# An antibody Fv against a Cytophagales STAS/SEC14 domain

The target was a STAS/SEC14 domain-containing protein from Cytophagales, and the sequence used may represent just one domain of it. The site was mostly helical, combining a hydrophobic patch around methionine and phenylalanine with a stretch rich in charged side chains.

Target sequence: MKYSSANIDIDSGYYQGDPSLYFRFKGKFTEETSRLSSRAWHEEMDNNPLKQYVFIWDCEDMTGFEISARKLWYEYMSLHKHQIDRVVVISGSILIRNAARVMLEFFGLHSTVVKSREKFAEIKEMEGV

Starting Fv: VH: EVQLQQSGPELEKPGASVKISCKASGYTFTMYAMNWVKQSNGKSLEWIGNIIALFDMISYNQKFKGRATLTVDKSSSTAYMQLKSLTSEDSAVYYCARFSSPRSKTDYWGQGTTLTVSS VL: DIQMTQSPASLSASVGETVTITCRASKNAYGLLAWYQQKQGKSPQLLVYNANNLEEGVPSRFSGSGSGTQFSLKINSLQPEDFGSYYCQHYTVLTTTFGGGTKLEIK

All structures and binding changes here were computed from predicted interfaces, and none was measured. Numbering runs sequentially along each chain, not by an antibody scheme. Antibody residues are labelled heavy-chain or light-chain, and all others belong to the target.

In the starting model, heavy-chain CDR-H2 lay across target K71, V102, M103 and F106, while CDR-H3 met F106 through G108. Light-chain CDR-L1 sat near target H42, D46 and L79, and CDR-L3 reached K71, E75, F106 and F107. Each step changed the baseline, the best design up to that point.

## The contacts with target L79 and F106

The first step made heavy-chain Y32R and light-chain L32V, and the baseline was predicted to remain by far the better binder. Heavy-chain Y32 had only grazed target F106, while light-chain L32 had packed against L79. Valine may have been too short, or arginine unwelcome beside a phenyl ring, but the variant could not be placed reliably enough to tell.

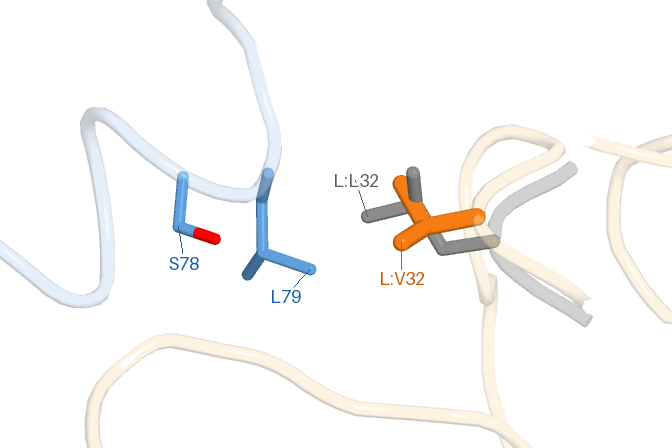
Light-chain L32V near target S78 and L79, with the old side chain gray, the new one orange and target residues blue. The close-ups each come from a single predicted structure, whose polar contacts are dashed; a bond that most other predictions lack is treated as absent in the text.

Next, heavy-chain A33T, F55Y and S59G together hurt predicted binding badly. Heavy-chain F55 had rested on target V102, M103 and F106, heavy-chain S59 had hydrogen-bonded to K71, and heavy-chain A33 had brushed F106. No dependable pose emerged. Glycine removed a hydrogen-bonding group and tyrosine added one beside a greasy surface, so either could have contributed.

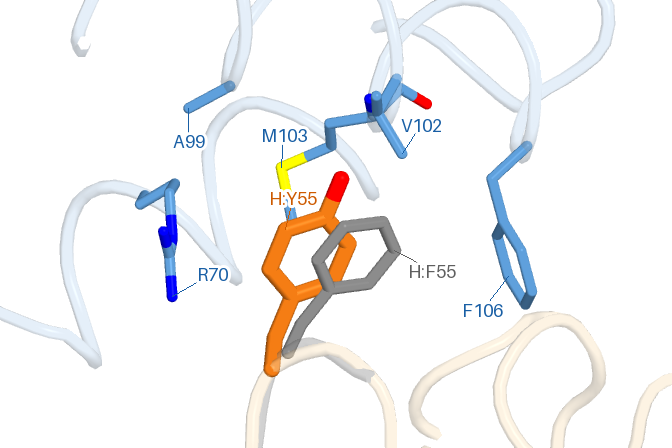
Heavy-chain F55Y, laid onto the earlier pose, beside target R70, V102, M103 and F106.

## CDR-L3 and the flanking loops

Heavy-chain M57I with light-chain V93F greatly enhanced predicted affinity and became the baseline. Where the valine had touched target F106 and F107, the phenylalanine spread across Y74, M77, S78, K81, F107 and L109. Heavy-chain I57 kept K71 but gave up M103. Light-chain L94 gained a backbone hydrogen bond to E75, while heavy-chain S59 lost its bond to K71. The broader aromatic packing was a plausible source of the gain, though it was not tested alone.

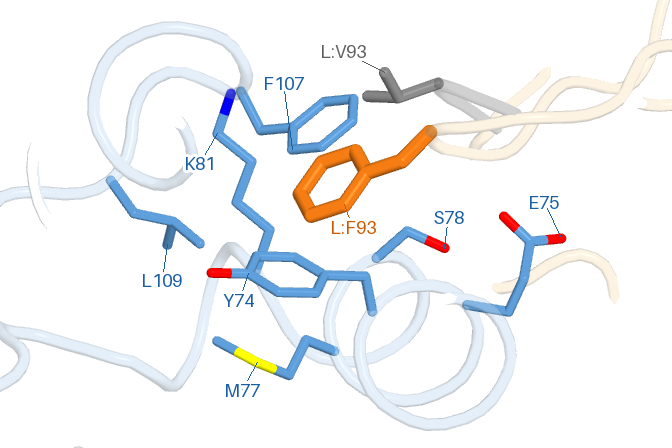
Light-chain V93F among target Y74, M77, S78, K81, F107 and L109.

Incorporating heavy-chain I52M and light-chain Y30L was predicted to reduce affinity sharply. Heavy-chain I52 had packed on target F106, and light-chain Y30 had lain against H42, D46 and L79, hydrogen-bonding to D46. Leucine could supply neither the ring nor the hydroxyl, and the complex had no convincing pose.

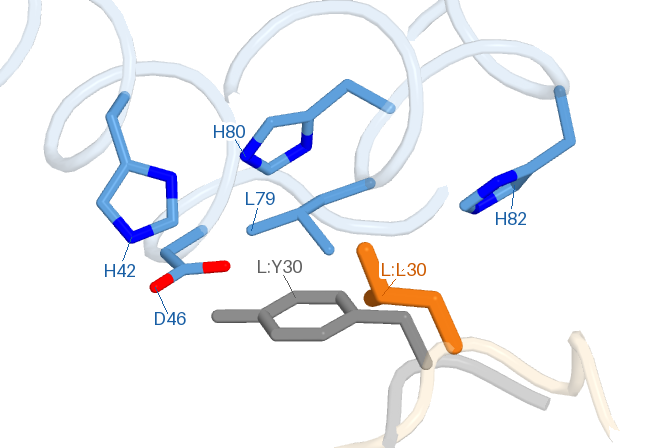
Light-chain Y30L, laid onto the earlier pose, near target H42, D46 and L79.

With heavy-chain I52M and light-chain Y30H, the baseline was again predicted to be much the better binder. Histidine offered a polar ring, but with less reach than tyrosine toward target D46, and placement was again uncertain. Since both steps shared the methionine, disturbed packing on F106 could equally have explained them.

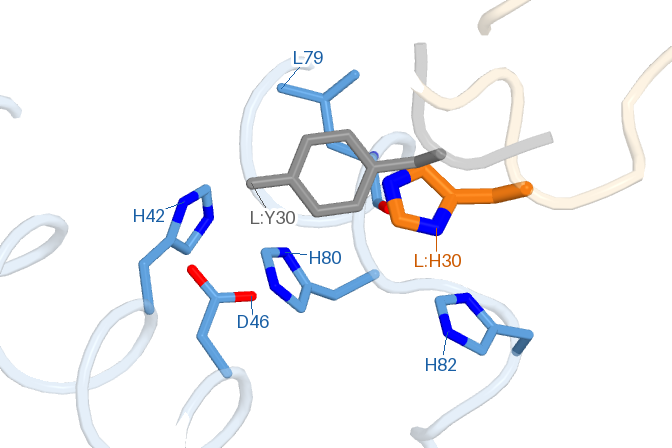
Light-chain Y30H near target H42, D46, L79 and H80.

Heavy-chain I52V and F55I, combined with light-chain F93R and L94K, hurt modelled binding severely and left no trustworthy pose. The heavy-chain changes shrank side chains that had covered target F106. The light-chain changes put positive charges where hydrophobic residues had packed near K71, K81 and F107. Lost packing and repulsion were both reasonable suspects.

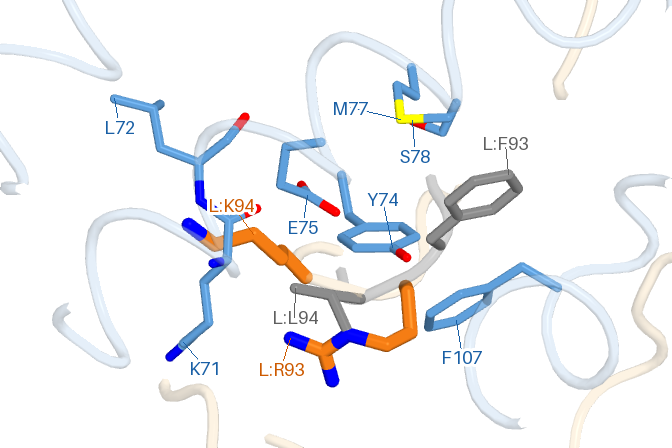
Light-chain F93R and L94K, laid onto the earlier pose, near target K71, Y74, E75 and F107.

## CDR-H3 and CDR-L3 around target F106 and F107

Heavy-chain P102S with light-chain F93M and L94I enhanced predicted affinity, and all three were carried forward. The proline had packed on target F107 and G108. Serine instead hydrogen-bonded through its backbone to K81 and to the backbone of F106, perhaps helped by the amide hydrogen that proline lacks. Light-chain M93 covered a smaller patch, Y74, F106 and F107, while light-chain I94 kept K71 and E75 but lost F107 and the backbone bond to E75. Heavy-chain M31 and L54 also came onto F106, as heavy-chain R103 left it.

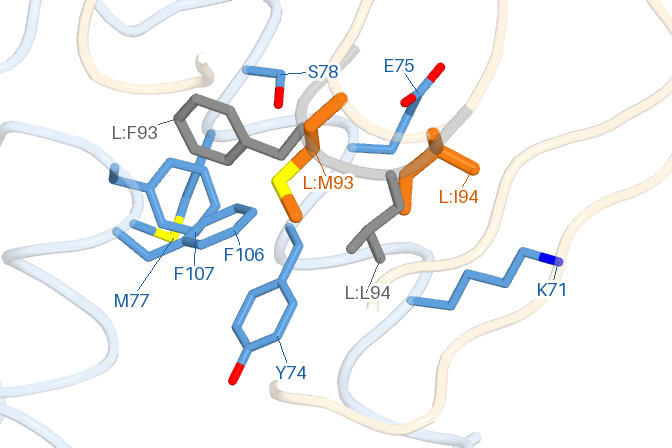
Light-chain F93M and L94I beside target K71, Y74, E75, F106 and F107.

Incorporating heavy-chain I57M, S101A and S102A with light-chain M93V boosted predicted affinity and set a new baseline. Both alanines preserved the backbone hydrogen bonds, suggesting that the serine hydroxyls were dispensable, and heavy-chain A101 added packing on target F107. The other changes restored starting residues in a new setting. Heavy-chain M57 now reached R70 as well as K71 and Y74, and light-chain V93 added packing and a backbone hydrogen bond at S78.

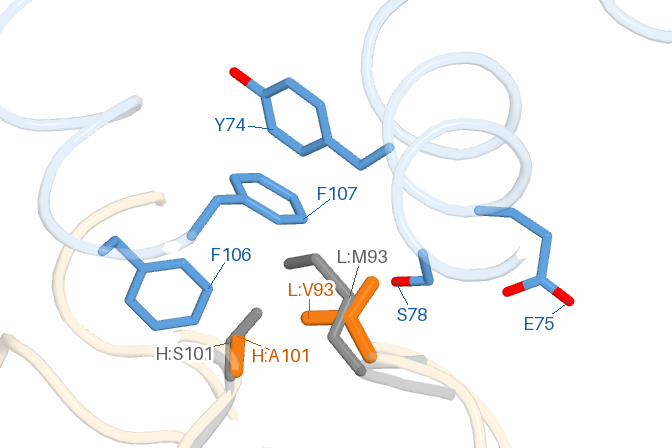
Light-chain M93V and heavy-chain S101A with target Y74, S78, F106 and F107.

## CDR-H2 and the light-chain edge

Against heavy-chain L54Y and S59W with light-chain L32I, the baseline was predicted to bind far better. Heavy-chain Y54 kept target V102 but lost F106. Heavy-chain W59 traded the hydrogen bond to K71 for one to E75 and packed on both, while light-chain I32 added H82 to its L79 contact. Elsewhere, heavy-chain F55 slipped off Y74 and heavy-chain M57 off R70. The bulkier residues may have displaced CDR-H2, at a cost the new contacts did not repay.

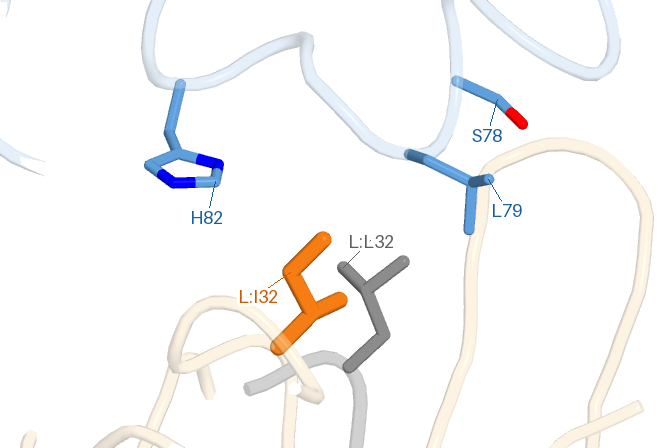
Light-chain L32I near target S78, L79 and H82.

Heavy-chain A102V with light-chain Y30F and I94E hurt predicted binding greatly. The valine touched target G108 but lost the backbone bond to F106. The phenylalanine, lacking a hydroxyl, lost the hydrogen bond to D46 and also left H80. The glutamate stayed on K71 without forming a salt bridge and lost contact with E75, possibly through repulsion.

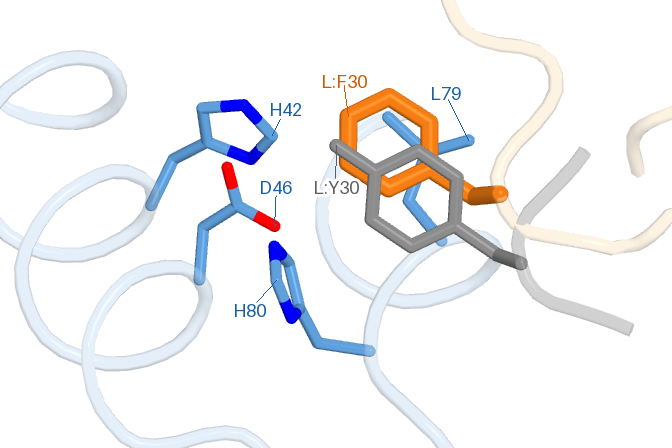
Light-chain Y30F against target H42, D46, L79 and H80.

Heavy-chain L54F, F55E and A102I with light-chain I94L reduced predicted affinity. Heavy-chain F54 kept the leucine's contacts. Heavy-chain E55 formed a salt bridge with target R70 and a hydrogen bond to Y74, but abandoned M103 and F106, probably a poor trade for the ring's hydrophobic cover. Heavy-chain I102 lost the backbone bond to F106, as valine had, and light-chain L94 lost E75.

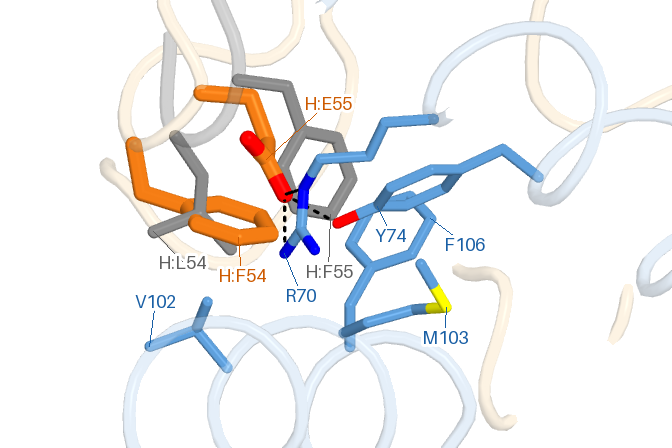
Heavy-chain F55E and L54F near target R70, Y74, V102, M103 and F106.

Incorporating light-chain Y30E and V93P was expected to reduce affinity steeply. Glutamate put a negative charge beside target D46, where tyrosine had hydrogen-bonded, and retained only the packing on L79. Proline kept S78 and F107 but lost Y74, F106 and the backbone bond to S78. Light-chain T92 also lost its hydrogen bond to E75.

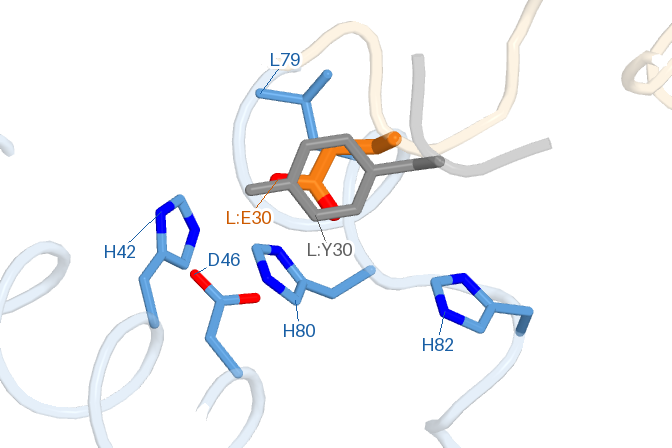
Light-chain Y30E near target H42, D46 and L79.

## The surface around target E75, S78 and K81

Heavy-chain A102R with light-chain I94L and T95S was predicted to roughly match the baseline, which was retained. The unbranched arginine kept the backbone bonds to target K81 and F106 and added packing on G108, so length alone seemed tolerable there. Light-chain L94 lost E75, and light-chain S95 only skimmed it, as threonine had. Heavy-chain S59 lost its bond to K71 without an evident net cost.

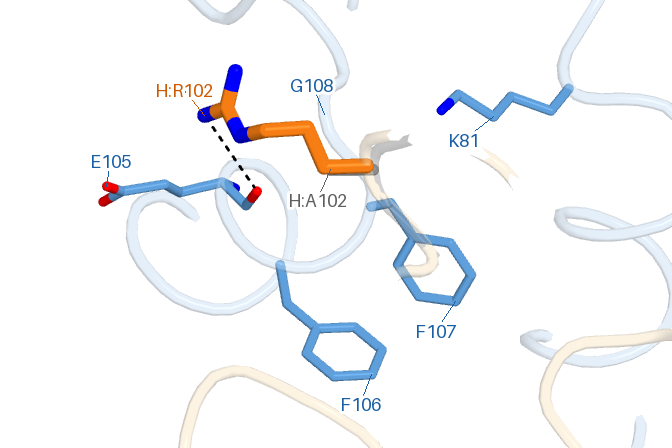
Heavy-chain A102R beside target K81, F106, F107 and G108.

Heavy-chain S59F and light-chain T92L hurt modelled binding. Each exchanged a hydrogen bond for packing, the phenylalanine on target K71 and the leucine on E75, S78 and L79. The backbone bonds from heavy-chain I58 to K71 and heavy-chain A101 to K81 also disappeared. Small hydroxyl residues appeared to suit these charged partners better.

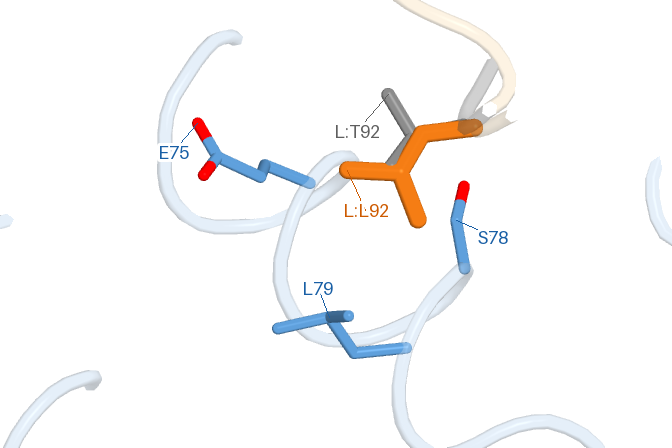
Light-chain T92L beside target E75, S78 and L79.

Heavy-chain A102F and T106V with light-chain T92N and V93I greatly reduced predicted affinity. Heavy-chain F102 touched target G108 but lost the backbone bond to F106. Light-chain N92 no longer hydrogen-bonded to E75, and light-chain I93 lost Y74, F106 and the bond to S78, perhaps because the larger side chain fitted less snugly. Heavy-chain position 106 made no steady contact before or after.

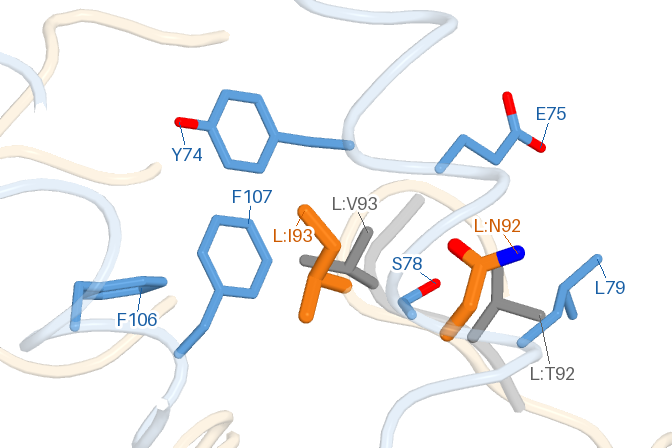
Light-chain V93I and T92N near target Y74, E75, S78, F106 and F107.

Incorporating heavy-chain Y32Q, A33T and F55M with light-chain L32W was predicted to reduce affinity. The first two positions still only brushed target F106. Heavy-chain M55 kept the ring's packing partners and added a backbone bond to R70. Light-chain W32 hydrogen-bonded to the backbone of S78 and L79 and reached K81 and H82, while light-chain Y30 lost H42 and H80. The tryptophan may have crowded its neighbour, but the contacts did not clearly explain the decline.

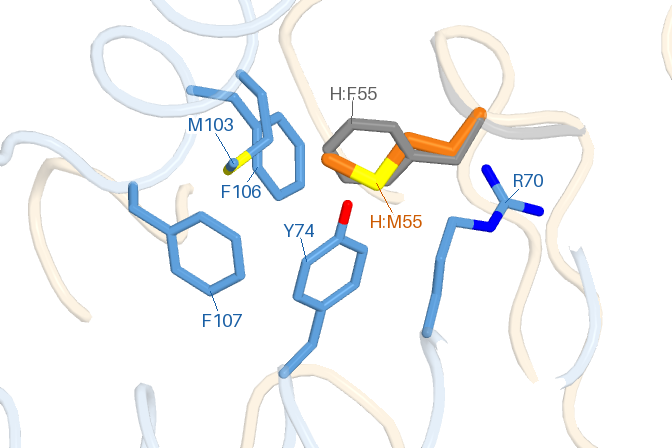
Heavy-chain F55M among target R70, Y74, M103, F106 and F107.

## The interface as a whole

The best design came from the eighth step. It had a confidently modelled interface and was predicted to bind far better than the start, although it differed only by heavy-chain S101A and P102A and light-chain L94I.

Final Fv: VH: EVQLQQSGPELEKPGASVKISCKASGYTFTMYAMNWVKQSNGKSLEWIGNIIALFDMISYNQKFKGRATLTVDKSSSTAYMQLKSLTSEDSAVYYCARFSAARSKTDYWGQGTTLTVSS VL: DIQMTQSPASLSASVGETVTITCRASKNAYGLLAWYQQKQGKSPQLLVYNANNLEEGVPSRFSGSGSGTQFSLKINSLQPEDFGSYYCQHYTVITTTFGGGTKLEIK

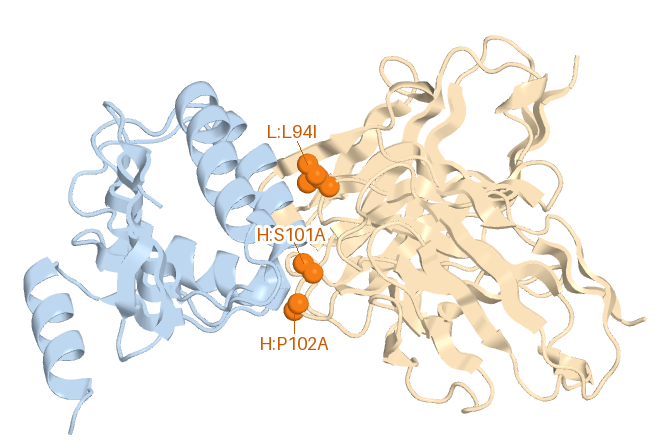
The final complex, with the target pale blue, the binder pale orange and side chains that differ from the start as orange spheres.

Because changes always came in groups, the preferences at individual positions remained inferences. The predictions favored hydrophobic cover over target Y74, V102, M103, F106 and F107, supplied by heavy-chain I52, L54, F55 and M57 and light-chain V93. Light-chain position 93 also accommodated phenylalanine and methionine in earlier baselines. Alanines at heavy-chain 101 and 102 let the CDR-H3 backbone bond to target K81 and F106. Serine and arginine at heavy-chain 102 also allowed the F106 bond, whereas proline, valine, isoleucine and phenylalanine did not.

Around that core, the predictions favored light-chain Y30 bonding to target D46, light-chain L32 on L79, and light-chain I94 across K71 and E75, with small hydroxyl residues at light-chain 92 for E75 and heavy-chain 59 for K71. They argued against acidic side chains beside target D46 or E75, charges in place of the hydrophobic core, and bulky replacements that gained contacts at the expense of existing hydrogen bonds.